# A nanobody against a Chryseobacterium ParB/Sulfiredoxin domain protein

The binder covers a surface made mostly of helices and loops on the ParB/Sulfiredoxin domain-containing protein from Chryseobacterium. All structures and outcomes here are computed, and none has been checked by experiment.

Target sequence: MKKTSSIFKKNPEKHDYPAAKDYLELIYDEQKTAGIIKKLTEATTIYKKCKDVFRASELPLLPRENKYVQEDLQKIKKEIKISPILLVRGNNKLIIADGYHRMCASYHLNEDLELPCRLV

Starting nanobody (VHH): QVQLVESGGGLVQAGGSLRLSCAASGANANLKVMTWFRQAPGKEREFVAAVGRNPSRKTYLPSVKGRFTISRDNAKNTVYLQMSSLKPEDTAVYYCGGAKVLAGLHEGNFEYWGQGTQVTVSS

Structure prediction before any mutation:
């Protein structure tokens, strides 16, 4: 069974933050979103189990056959590391600002897999 | 079942404007997020813009920001894309998309799609 360090990069990539920003702008105004992104860039990486993040986010598990889940599964199979998950505390649930398909791929490998995350 | 129907496409000269519309109908047509994607010949579908249930919550592909405006009328279950300062590079089939769950802006996060409307920008 593959370990977290063989699957994930240690830190998010620069392009992960614009993707998270675009998504968060559907939830918060521009000023609050900018503040959240800044905090995510400054946060330390922590580790959370796949199943716990899914439970807290209340998002469905996408099937293996989903095109983007498959792309992430193929990266993992080829030992191409994927980015950590970006998380934001919402009012009633955890918001996955970036990495939903990567989480789904990880869950299909092992629901107890520790995901590197930044949480603000 | 939600059905999305686009309209407003056509042929326009560079520098011109078009307004696309997308009406949502059917049960649960009040979607959490509505979006526009586009697909040029030989290319993959590309995100253009999205708007949440709160119409002031919008986001755009950087290359169209300032030229395109997405808007949403929740009472009519309709999303619009006002396109200005059009360039030949904007030529594509434009697709309206929607989702009941806000989980990201990747193509695979949207459950419902329209048939597409052609936009052609001549030089």

Residues are numbered sequentially along each chain, not by an antibody scheme. At the start, the binder's CDR2 lies along the target helix and loop running from D22 to D29. CDR3 shares that helix and extends to target L59, Y68, Y100 and H101.

## CDR3 at target Y100 and H101

The model suggests that A103I with G108D leaves affinity for the target higher than before. Binder I103 keeps alanine's contacts with target L59 and Y100 and also reaches P60. Where glycine only grazes the surface, binder D108 hydrogen-bonds to target N66 and H101 and rests against Y68.

Elsewhere, binder E107 and N109 lose their hydrogen bonds to target Y68 and H101, and binder K32 no longer sits near the like charge of target K93. The gain cannot be assigned to either change alone. Both carry forward into the parent, the best design so far, from which each new mutant is made.

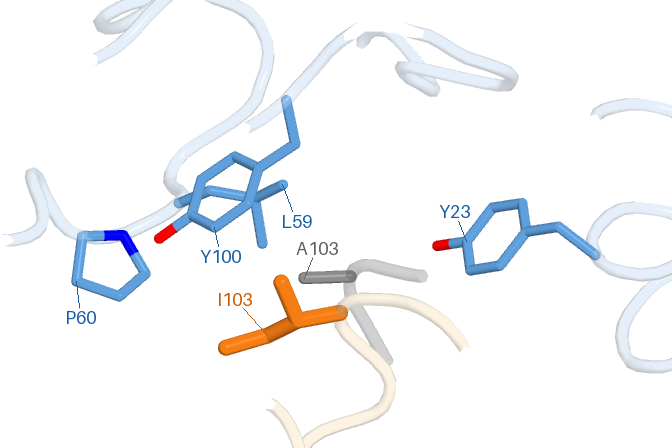
A103I beside target Y23, L59, P60 and Y100, with the old side chain gray, the new one orange and target residues blue. The close-ups each come from a single predicted structure, whose polar contacts are dashed; a bond that most other predictions lack is treated as absent in the text.

## The target helix around D22 and L26

The T59P variant is predicted to bind the target far worse. In the parent, binder T59 lies against target D22 and L26 and hydrogen-bonds to E25 and the D22 backbone. The mutant has no reliable placement to inspect, but proline lacks a hydroxyl and restricts the backbone, and either could matter.

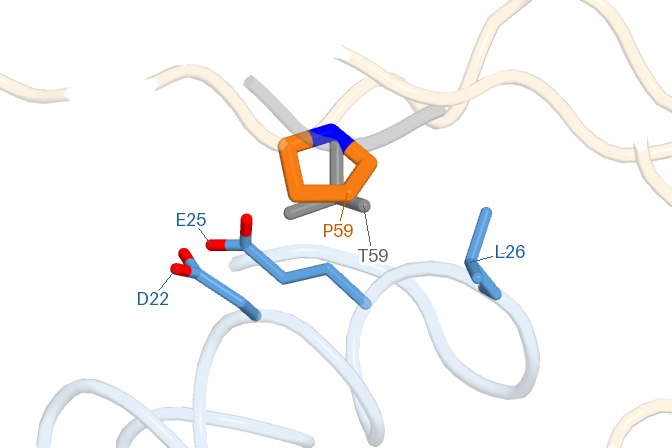
T59P with target D22, E25 and L26.

The expected affinity of the L102Y and L105M mutant sinks far below the parent's. Binder L102 contacts target Y23 and L26 and bonds to Y23 through its own backbone, while binder L105 touches target D22. No dependable complex emerges with the replacements. Tyrosine may crowd the helix, though its effect cannot be separated from methionine's.

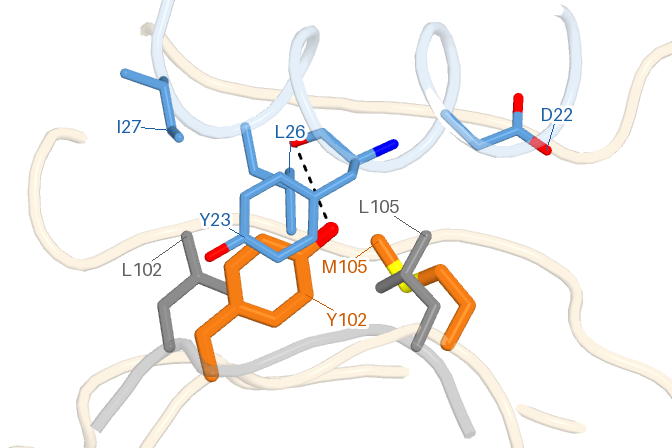
L102Y and L105M with target D22, Y23, L26 and I27.

When T59R and D108T modify the binder, its computed affinity falls steeply. Both changes replace hydrogen-bonding side chains, one facing target D22 and E25 and the other N66 and H101, and the binding mode becomes uncertain. Arginine might seem suited to its acidic neighbours, but any attraction appears insufficient in this pair.

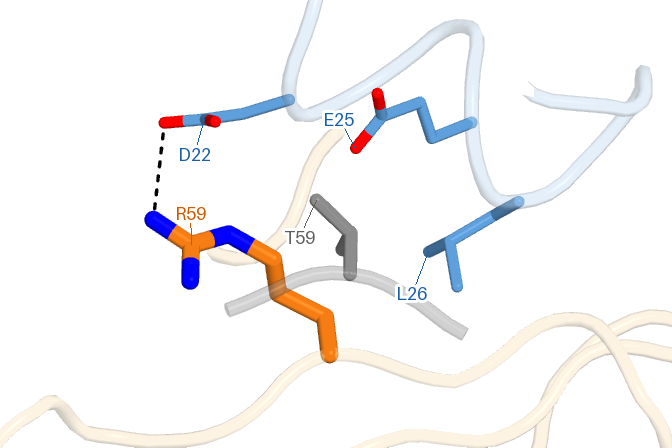
T59R beside target D22, E25 and L26.

## CDR3 between target L59 and N66

With I103F and D108S, the binder's modelled hold on the target loosens. Binder F103 still meets target L59 and Y100 but, despite its size, misses P60. Binder S108 keeps a hydrogen bond to target H101 and loses the one to N66. Either change could be responsible.

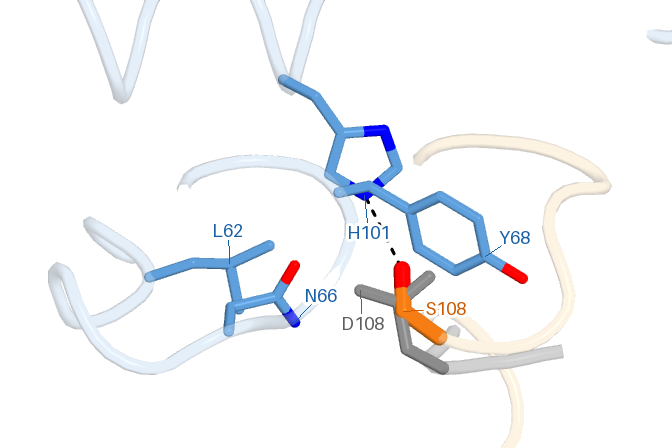
D108S among target L62, N66, Y68 and H101.

## CDR2 and CDR3 along target Y23 to D29

The model suggests that R57S with G104L leaves affinity much lower. Binder R57 stretches across target L26, I27, Y28 and D29, a span serine is unlikely to cover. Binder G104 just brushes target Y23 and may leave no room for leucine. Both ideas are inferences, since the mutant cannot be placed with confidence.

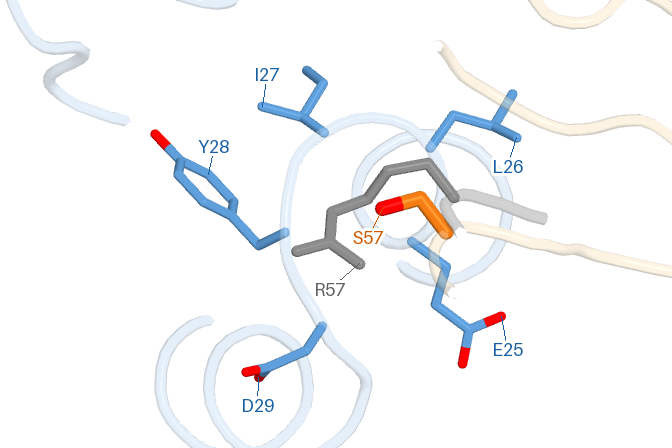
R57S with target E25 through D29.

The G52A variant is predicted to bind better and becomes the parent. Glycine and alanine alike make only marginal contact with target L26, so the contacts do not explain the gain. Alanine may steady CDR2 by limiting its backbone freedom.

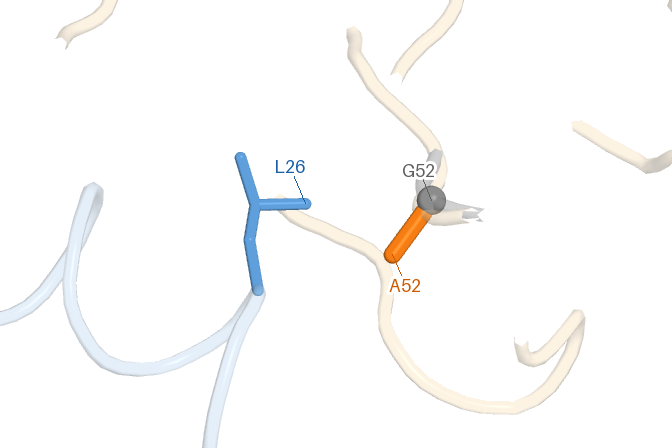
G52A next to target L26.

The predicted affinity of the R57G and L102I mutant drops far below the parent's. Binder R57 covers target L26 to D29 and, in this parent, hydrogen-bonds to the Y28 backbone, whereas glycine merely skims E25 and L26. Binder I102 retains the backbone bond to target Y23 and the contact with L26, but gives up packing against Y23 and I27. Losing arginine's broad contact is a plausible cause, though it is not isolated.

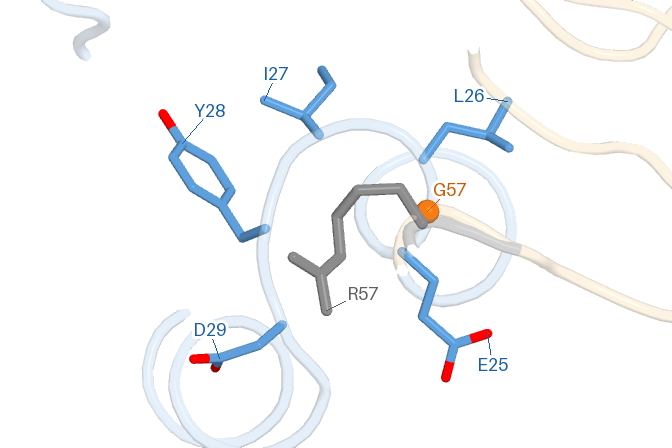
R57G with target E25 through D29.

R57P and L105G alter the binder together, and its computed affinity falls sharply, leaving no trustworthy bound structure. Proline presumably cannot match arginine's reach over target L26 to D29, and glycine removes the side chain that binder L105 sets against target D22 and L26.

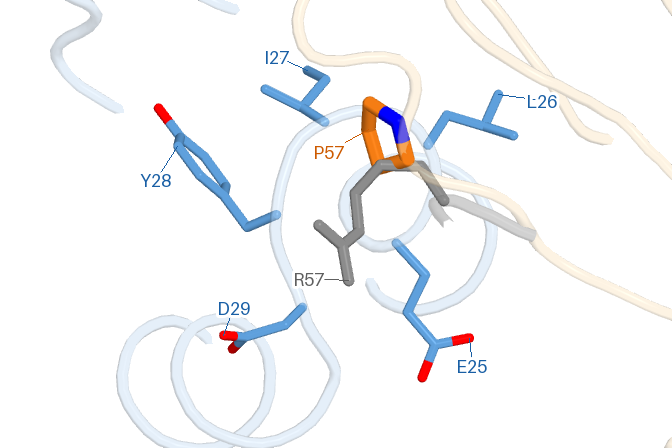
R57P alongside target E25 through D29.

## The polar patch at target N66 and H101

With D108S alone, the binder's predicted hold loosens. Serine still touches target Y68 but lacks aspartate's hydrogen bonds to N66 and H101, which suggests that the longer, branched carboxylate bridges them better than a hydroxyl can. Binder E107 also loses contact with target Y68, and binder T59 bonds to the side chain of target D22 instead of its backbone.

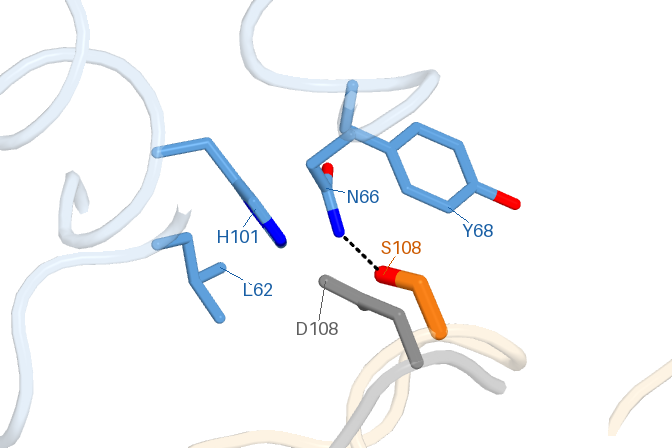
D108S with target L62, N66, Y68 and H101.

## The target loop at Y28 and the CDR3 contacts

The model suggests that R57Y with I103V lowers affinity. Binder Y57 covers the same stretch as arginine but makes no hydrogen bond to the target Y28 backbone. The shorter binder V103 keeps target L59 and Y100 and loses P60. Either loss may contribute.

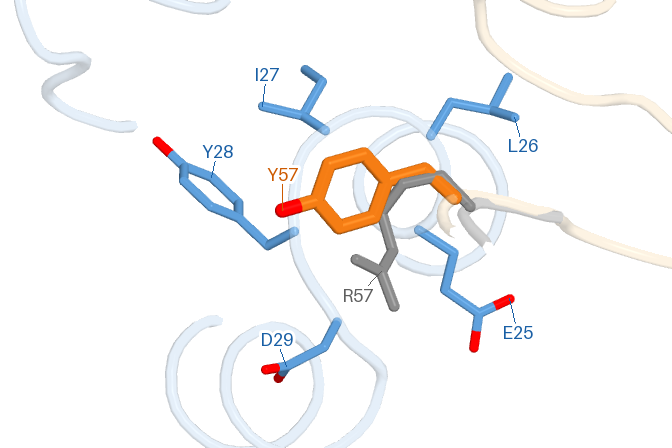
R57Y with target E25 through D29.

The R57H and L102F variant is expected to bind worse. Binder H57 touches only target L26 and Y28, without the backbone bond, while binder F102 preserves leucine's contacts with target Y23, L26 and I27. Binder T59 again shifts its bond from the backbone of target D22 to the side chain. The contacts point tentatively to histidine's shorter reach.

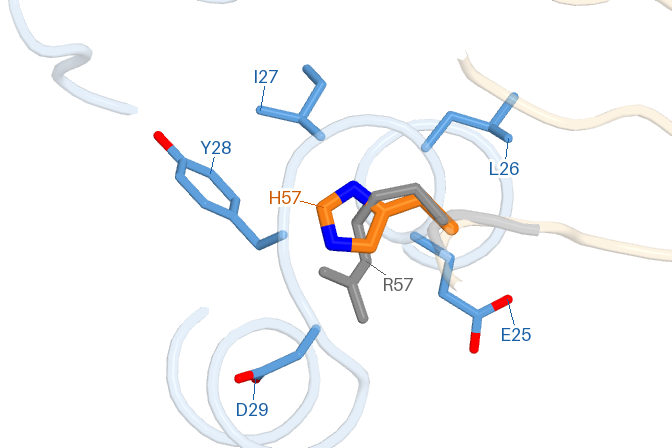
R57H beside target E25 through D29.

The computed affinity of the R57P and D108Y mutant sinks far below the parent's, and its position on the target is unresolved. The pair removes both the arginine along target L26 to D29 and the carboxylate between target N66 and H101, so it probably weakens both ends of the interface.

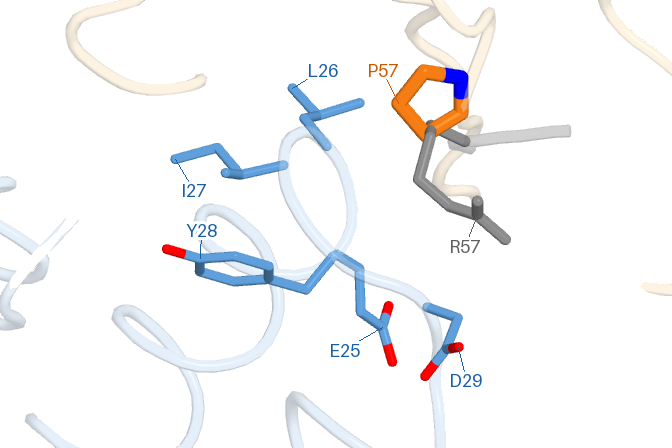
R57P with target E25 through D29.

## CDR3 at target K67 and Y68

When H106Y and E107D modify the binder, its predicted affinity rises, and both changes enter the parent. Binder Y106 lies against target Y68 and H101, as histidine does. Binder D107 keeps glutamate's contact with target Y68 and adds a hydrogen bond to it and a salt bridge to K67. The shorter acid may position its charge better, although the new ring could also contribute.

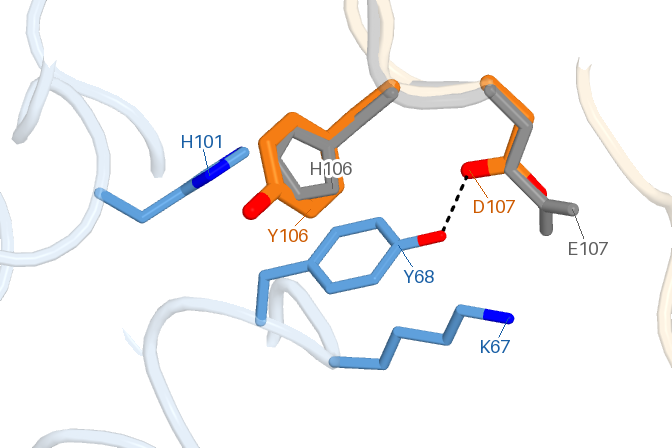
H106Y and E107D with target K67, Y68 and H101.

## Around target L26 and Y23

With K58T, the binder's modelled hold is essentially unchanged, and the parent keeps its lysine. Neither side chain does more than graze target E25 and L26, which fits a peripheral position.

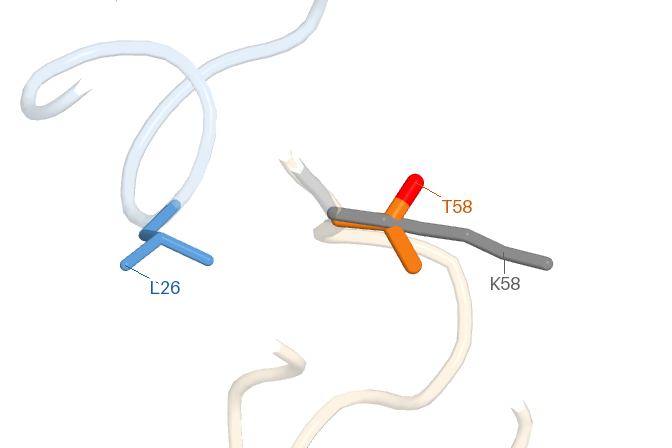
K58T near target L26.

The model suggests that L102V with Y106F raises affinity, and both changes are kept. Binder V102 gives up packing against target Y23 and I27 but retains L26 and its backbone bond to Y23. The backbone of binder I103 now bonds to target Y23 too. Binder F106 keeps target Y68 and H101, so those contacts need no hydroxyl. Valine may let the loop settle differently, but neither change is tested alone.

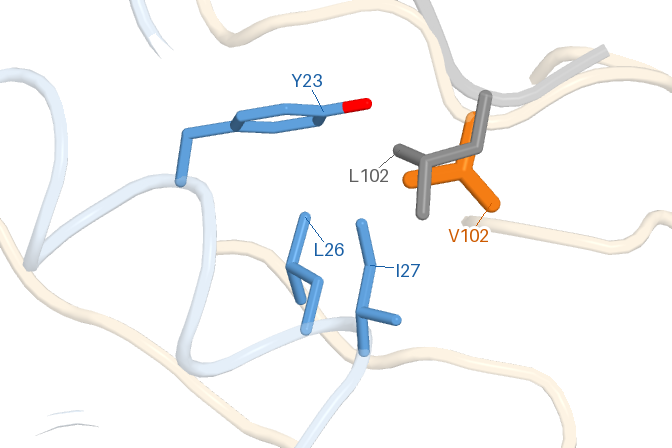
L102V with target Y23, L26 and I27.

## The whole interface

The best design carries G52A, L102V, A103I, H106F, E107D and G108D. It is predicted to bind far better than the starting nanobody, with a confidently modelled interface.

Final sequence: QVQLVESGGGLVQAGGSLRLSCAASGANANLKVMTWFRQAPGKEREFVAAVARNPSRKTYLPSVKGRFTISRDNAKNTVYLQMSSLKPEDTAVYYCGGAKVVIGLFDDNFEYWGQGTQVTVSS

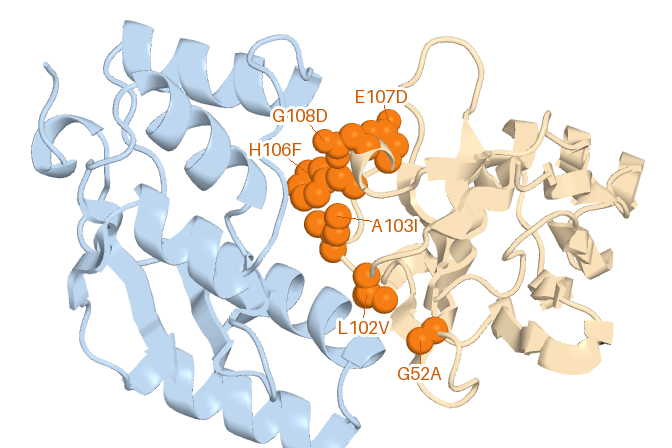
The final complex, with the target pale blue, the binder pale orange and side chains that differ from the start as orange spheres.

Along target D22 to D29, the predictions favor a long arginine at binder position 57 and a hydrogen-bonding threonine at 59, with alanine preferred to glycine at 52. Arginine's broad contact seems to matter more than its bond to target Y28, which the final design lacks.

In CDR3, they favor a compact valine at 102 against target L26, and isoleucine at 103 against target L59 and Y100, with both backbones bonding to target Y23. Binder L105 stays on the helix, and an aromatic ring at 106 meets target Y68 and H101. Aspartates at binder 107 and 108 supply hydrogen bonds to target Y68, N66 and H101.

The clearest binder changes to avoid are proline at 59 and serine at 108, each of which lowers predicted affinity on its own. On the weaker evidence of paired changes, the predictions also disfavor replacing binder R57 or L105, placing arginine at 59, and putting bulky side chains at 102 or 104.